How does a protein grip a surface that is part oil and part water? This site on the transcription-repair coupling factor mixes leucines, isoleucines, methionines and aromatic rings with glutamines, a serine and charged groups. A binder has to cover the greasy parts without stranding polar atoms that water would otherwise satisfy.

The target sequence: MSYTYLTAQQLAEKIQYDARTIRNQMKDSIFIEGVHYIRPFGGRKILFVWERIETEMLKFTGLSMDALQ

The starting design, a 94-residue helical minibinder: MSLEELRDHQDFAAYFMRAKLRELRRRLDRLRAAGASEAAVENVRSKMRLLRSAQRRGQRKFARMFRALGGEPSPEALAVDAEFEAEHRRIMAE

Predicted structure:
């Protein structure tokens, strides 16, 4: 399985939500570096791992990714 | 976790669930356009029912968390959840 890497803007567009909120609040409160996002260049650039975000959000509701495949 | 952070989490969750329903709807539409079997169509509709049940569980979890913090849920998230429920009802009636 390969991961889908998304910028905050791409993630926001994918779920039609505000990119600034994703960068500033979701990144610092519910998403964990090395799990849901990475810093591929060691700096401020962030890529979210879509499949890890899906797993986390479905897990919150008690649903596995496999159930929706 | 502050109330504002919880509302942001609730908003993200609501939009995420709406996106998942839209994804399943596109899959359903593609299957119907391709003349797929009733079994293939029902398999997708079954996943939509699972997603609706998950959405309700998520709503109950947020309600408990807001009660614990003594705050009000996000009106934006509630509106998106209502949109999800209406669309799900329409799909199931087709």
């Amino acid at each position: 399985m390969s991961y889908t890497y998304l910028t905050a803007q791409q993630l926001a567009e994918k779920i039609q939500y505000d990119a600034r909120t994703i960068r500033n609040q979701m990144k610092d409160s519910i998403f964990i570096e090395g799990v849901h996002y990475i810093r591929p260049f060691g700096g401020r650039k962030i890529l979210f791992v879509w499949e890890r975000i899906e797993t986390e959000m479905l897990k919150f509701t008690g649903l596995s990714m496999d159930a929706l495949q | 976790m502050s109330l504002e952070e919880l509302r942001d989490h609730q908003d993200f969750a609501a939009y995420f669930m709406r996106a998942k329903l839209r994804e399943l709807r596109r899959r359903l539409d593609r299957l119907r356009a391709a003349g797929a079997s009733e079994a293939a169509v029902e398999n997708v509709r079954s996943k939509m029912r699972l997603l609706r049940s998950a959405q309700r569980r998520g709503q109950r979890k947020f309600a408990r968390m807001f009660r614990a913090l003594g705050g009000e849920p996000s009106p934006e998230a509630l509106a998106v959840d209502a949109e999800f429920e209406a669309e799900h009802r329409r799909i199931m009636a087709e």

Nothing here is measured: every structure and every effect is a prediction. A script picks the mutations, always in the binder, and each mutant is compared with the template, meaning the best design so far.

If we swap in E4R and E87L, does the binder hold the target any differently?

Result: Yes, it is predicted to hold on better, and this mutant becomes the template. The binder's Glu4, in helix 1, only grazes the target's Gln25, and neither Arg4 nor position 87, in helix 3, makes lasting contact. Nearby, the binder's Asp8 trades the target's Thr21 for Met26 and gains hydrogen bonds to Gln25 and Ser29, while Asp11 and Phe12 leave the target's Tyr17. The benefit may be indirect, and neither mutation can claim it alone.

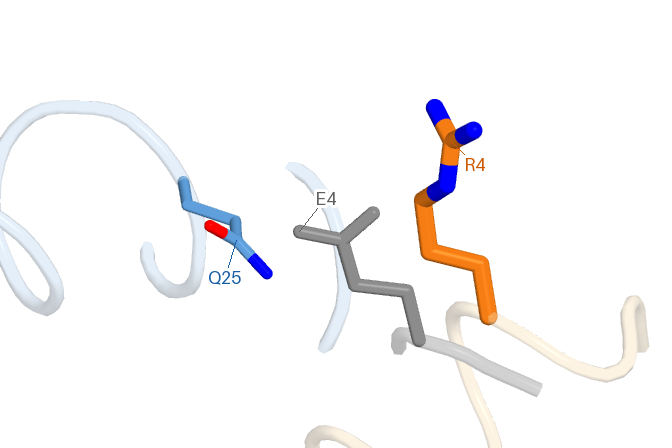
E4R near the target's Gln25, with the old side chain gray, the new one orange and target residues blue. Only one of the repeated predictions is pictured each time, with dashes for its possible hydrogen bonds; the description keeps to bonds found in a majority of the models.

True or false: the D8T mutant would outperform the template.

Result: False, it is predicted to underperform. The binder's Asp8 hydrogen-bonds to the target's Gln25 and Ser29 and touches Met26. Thr8 gives up those bonds and Met26, bonding instead to the backbone of Asp28. The binder's Arg4 gains a salt bridge to Asp28, but Phe12 slips off the target's Leu11 and Ile15, perhaps a poor trade of buried contact for polar contact.

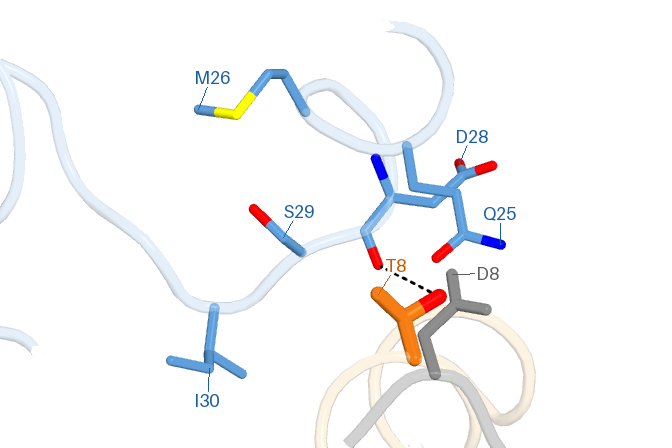
D8T with the target's Gln25, Met26, Asp28, Ser29 and Ile30.

What's the effect of K20M and G58F on binding?

Result: Negative, by prediction. In the binder's helix 2, Phe58 reaches the target's Met57, Phe60 and Thr61, far more than glycine manages. But Met20 forfeits Lys20's salt bridge to the target's Glu54, and the binder's Arg27 loses its bond to the target's Gln69 backbone. Lost polar pairing or crowding by the new ring could be responsible.

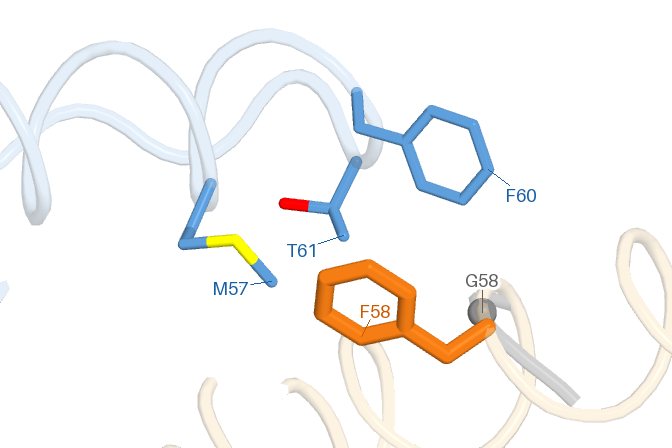
G58F with the target's Met57, Phe60 and Thr61.

Does R27K undermine what the template already does well?

Result: Yes, it weakens predicted binding. The binder's Arg27, in helix 1, hydrogen-bonds to the backbone of Leu68 and Gln69 at the target's C-terminus, whereas Lys27 finds no stable partner. The charge is unchanged, so arginine's reach and multiple hydrogen-bond donors are probably what count.

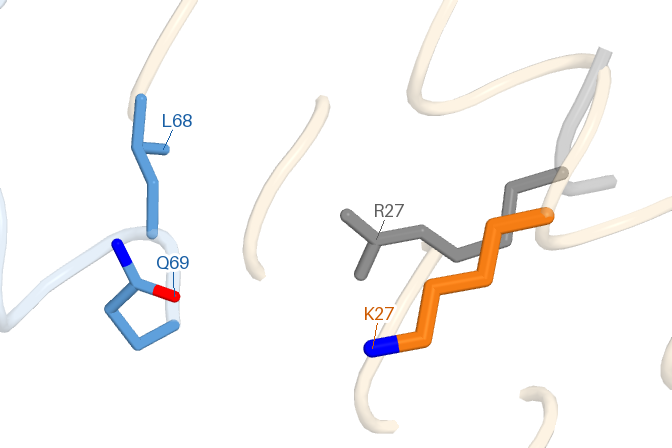
R27K with the target's Leu68 and Gln69.

How does the mutant with F12D and M65Y stack up against the template?

Result: Far behind it in predicted binding. The binder's Phe12 normally nestles among the target's Leu11, Ile15, Met26, Ile30, Phe31, Ile53 and Met57, while Met65 rests against Phe60. The mutant cannot be placed reliably on the target. A carboxylate in that oily pocket is the likely culprit, though Tyr65 may contribute.

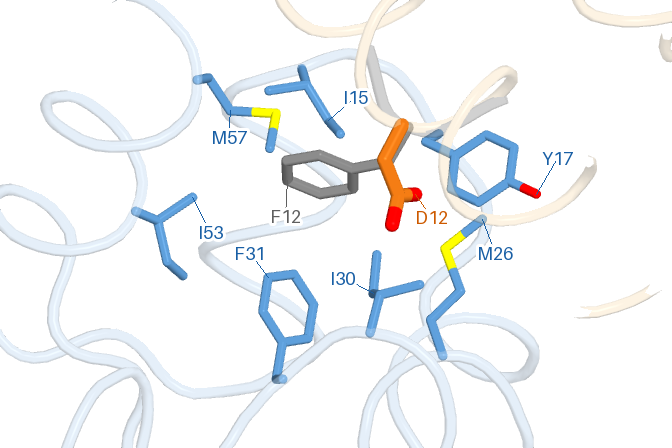
F12D, laid onto the template's pose, with the target's Ile15, Tyr17, Met26, Ile30, Phe31, Ile53 and Met57.

Does the A13M mutant retain less affinity than the template?

Result: No, it is predicted to have more, and it becomes the template. The binder's Ala13, next to Phe12, hardly reaches the target's Met57. Met13 lies across Met57, Phe60 and Thr61. A long, flexible, nonpolar side chain seems to fill space that alanine leaves empty, even though the binder's Glu23 now sits near the like-charged Glu54 of the target.

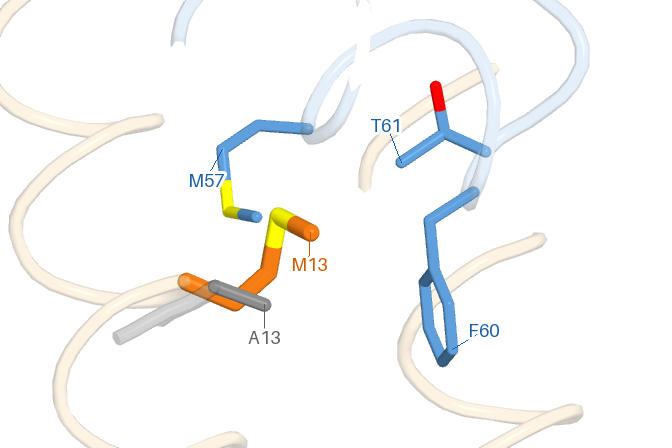
A13M with the target's Met57, Phe60 and Thr61.

With F12E and A19V swapped in, does the binder's grip change?

Result: Yes, it is predicted to lose much of its hold. The binder's Val19 keeps alanine's contact with the target's Ile15 and adds Trp50. Glu12, however, abandons the pocket and touches only the target's Tyr17 and Gln25. The vacated pocket is the more plausible cause, although valine is not tested alone.

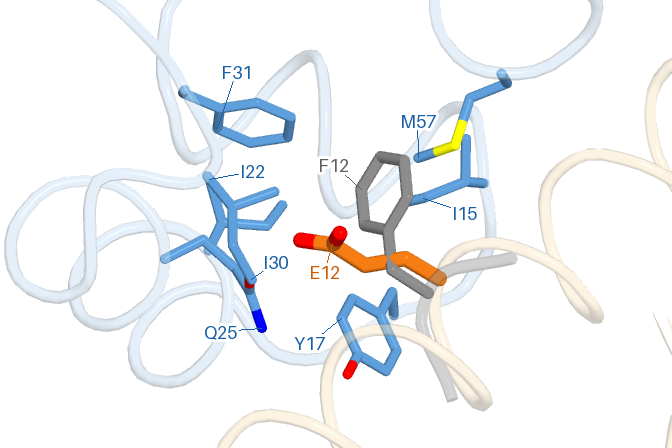
F12E with the target's Ile15, Tyr17, Ile22, Gln25, Ile30, Phe31 and Met57.

True or false: the F12H mutant would bind better than the template.

Result: False, it is predicted to do far worse, and no dependable bound arrangement emerges. Histidine keeps a flat ring at binder position 12, but a smaller, polar one. The target's pocket apparently needs more than an aromatic shape.

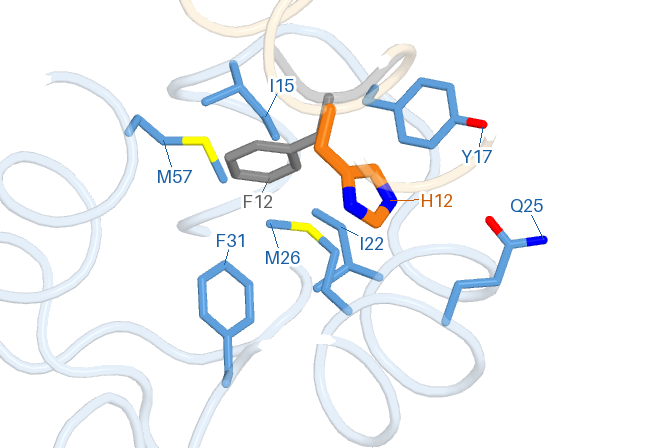
F12H with the target's Ile15, Tyr17, Ile22, Gln25, Met26, Phe31 and Met57.

What does F12S do to binding?

Result: Negative, and the predicted loss is large. The binder's Ser12 replaces all of phenylalanine's nonpolar contacts with a hydrogen bond to the target's Gln25, and Met13 loses the target's Thr61. Serine is uncharged, so the trouble at this position seems to go beyond charge to leaving the pocket without a greasy occupant.

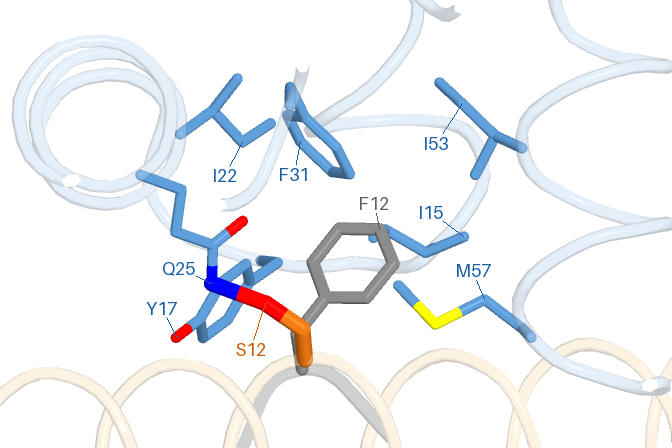
F12S with the target's Ile15, Tyr17, Ile22, Gln25, Phe31, Ile53 and Met57.

Do R4E and Y15Q undermine the template's strengths?

Result: Yes, predicted binding falls. The binder's Glu4 forms a hydrogen bond with the target's Gln25, which Arg4 only brushes, and Gln15 touches the target's Ile15 and Tyr17 just as Tyr15 does. These contacts do not explain the drop.

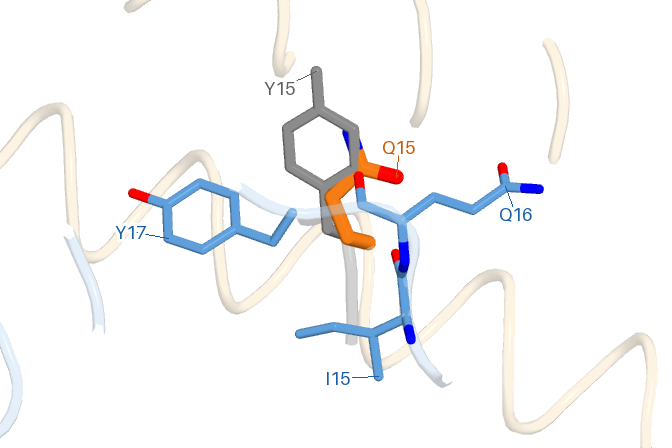
Y15Q with the target's Ile15, Gln16 and Tyr17.

How does the mutant with D8L and H9L compare with the template?

Result: Ahead of it in predicted binding, so it becomes the template. By now the binder's Asp8 only skims the target's Gln25 and Met26, and Leu8 settles against both. Leu9 keeps histidine's contact with the target's Ile30 and exchanges Phe60 for Met57. Together, the leucines plausibly extend the nonpolar face one helical turn from Phe12.

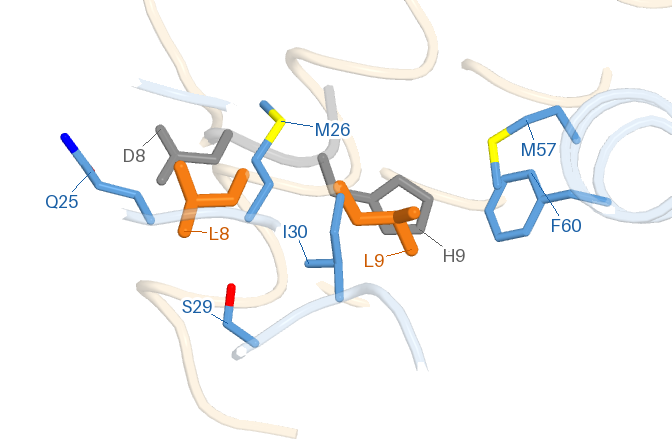
D8L and H9L with the target's Gln25, Met26, Ser29, Ile30, Met57 and Phe60.

Does the mutant with E5D and Y15G retain less affinity than the template?

Result: No, predicted affinity is about the same, and the template stays. The binder's Asp5 hydrogen-bonds to the target's Ser29, which Glu5 simply touches. Gly15 loses the target's Tyr17, but the binder's Asp11 picks it up with a hydrogen bond. The ring at position 15 looks dispensable, at least with this possible compensation.

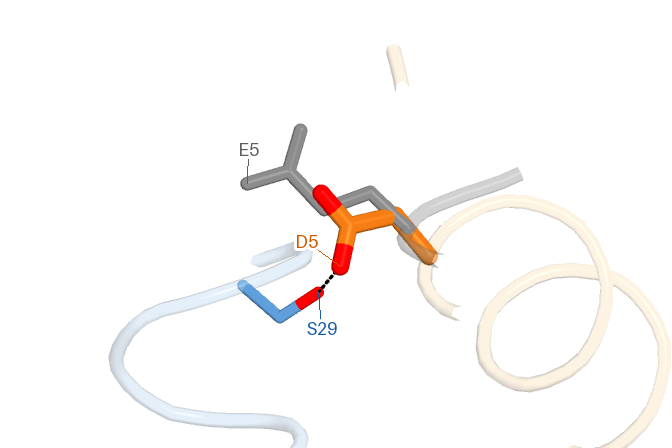
E5D with the target's Ser29.

If we swap in E5K and Y15W, does the binder hold on any differently?

Result: Not really; the predicted hold is as before. The binder's Lys5 still touches the target's Ser29 despite the reversed charge. Trp15 keeps the target's Tyr17, adds Ile15 and bonds to the Gln16 backbone, while the binder's Arg18 loses its bond there. The changes may simply cancel.

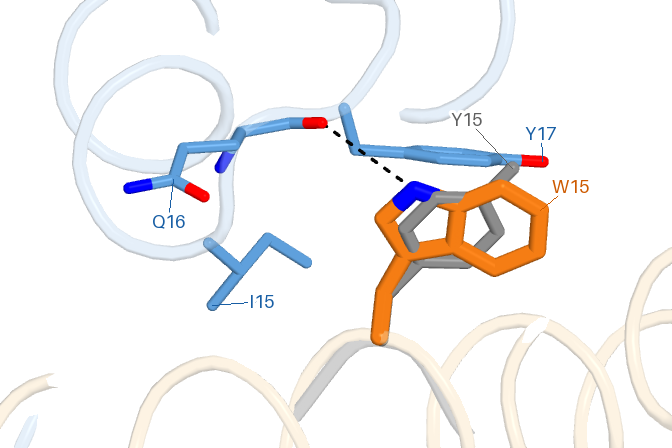
Y15W with the target's Ile15, Gln16 and Tyr17.

True or false: the mutant with L9F and K61Q would outperform the template.

Result: False, the two are predicted to tie. The binder's Phe9 adds the target's Phe60 to leucine's contacts, while Met13 loses the target's Thr61. In helix 2, Gln61 preserves lysine's contact and backbone hydrogen bond with the target's Phe60, so that interaction appears not to need a charge.

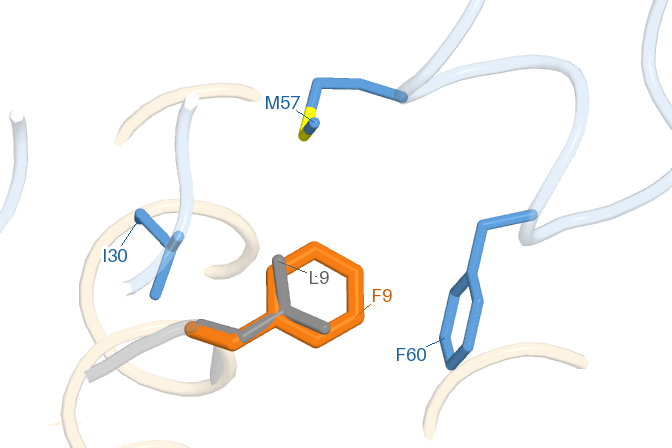
L9F with the target's Ile30, Met57 and Phe60.

What's the effect of M13L and M65R on binding?

Result: Neutral, by prediction. The binder's Leu13 covers the target's Met57, Phe60 and Thr61 as methionine does, suggesting that nonpolar bulk matters more than sulfur. Arg65 still leans on the target's Phe60, perhaps through its hydrocarbon stem.

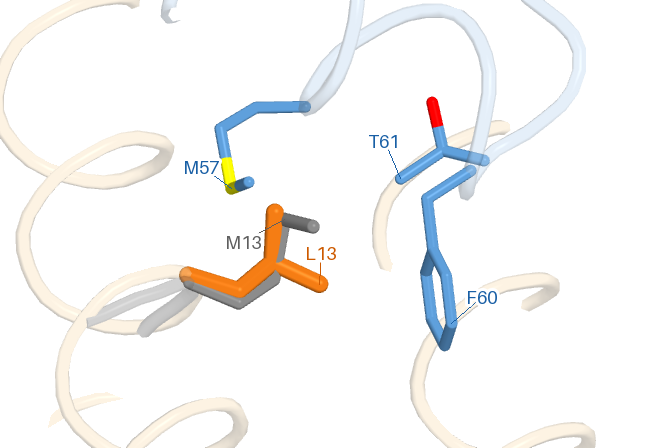
M13L with the target's Met57, Phe60 and Thr61.

Do R18K and R22I undermine what the template does well?

Result: No, the mutant is predicted to keep pace. Both of these helix 1 arginines hydrogen-bond to the target's Gln16, and neither replacement keeps a persistent contact. Those bonds may be worth little because water can take their place.

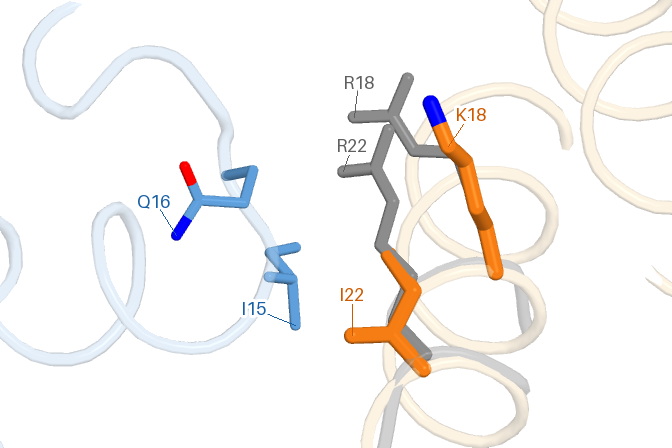
R18K and R22I with the target's Ile15 and Gln16.

How does the mutant with E5W and A19E stack up?

Result: Roughly level in predicted binding. The binder's Trp5 adds the target's Ile30 and a bond to the Ser29 backbone, and Glu19 reaches the target's Lys14 as well as Ile15. Meanwhile the binder's Arg18 loses its bond to the target's Gln16 backbone. Extra contact at these edge positions brings no net gain.

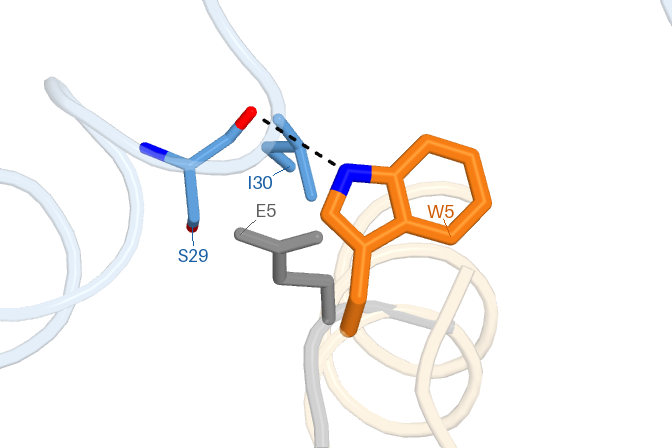
E5W with the target's Ser29 and Ile30.

Does the mutant with F16E and M17T retain less affinity than the template?

Result: Yes, far less by prediction, and its position on the target becomes uncertain. In the template, Phe16 lies against the target's Trp50, Glu54, Met57 and Leu58, and Met17 touches Thr61. Glu16 would put a negative charge on a greasy patch beside the target's Glu54, a likely cause, though Thr17 may share the blame.

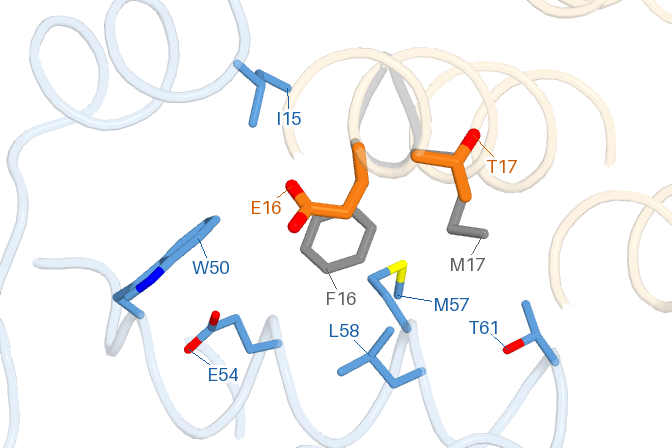
F16E and M17T, laid onto the template's pose, with the target's Ile15, Trp50, Glu54, Met57, Leu58 and Thr61.

The best design overall carries E4R, D8L, H9L, A13M and E87L. It is predicted to bind far better than the starting design, with a confidently modelled interface.

Its sequence: MSLRELRLLQDFMAYFMRAKLRELRRRLDRLRAAGASEAAVENVRSKMRLLRSAQRRGQRKFARMFRALGGEPSPEALAVDAEFEALHRRIMAE

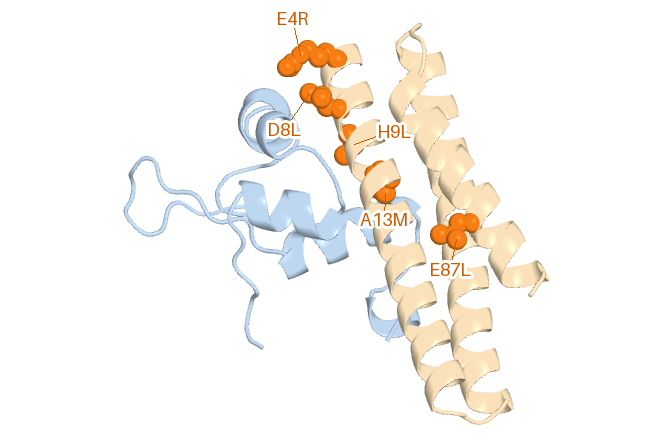
The final complex, with the target pale blue, the binder pale orange and side chains that differ from the start as orange spheres.

So what does this target want? The predictions favor a continuous nonpolar face on the binder's helix 1. Phe12 anchors it in the pocket formed by the target's Leu11, Ile15, Met26, Ile30, Phe31, Ile53 and Met57, and Phe16 appears to be a second anchor beside Trp50 and Leu58. Around them, the predictions favor methionine or leucine at binder position 13, and leucine at 8 paired with leucine or phenylalanine at 9.

At the rim, they favor keeping the binder's Arg27 for the target's C-terminal backbone and, less certainly, Arg4 and the Lys20 salt bridge to the target's Glu54. Binder positions 5, 18, 22 and 61 look forgiving, as do 15, 19 and 65 in some combinations. The changes to avoid are threonine at 8, lysine at 27, probably a charge at 16 and, above all, any polar or charged replacement for Phe12.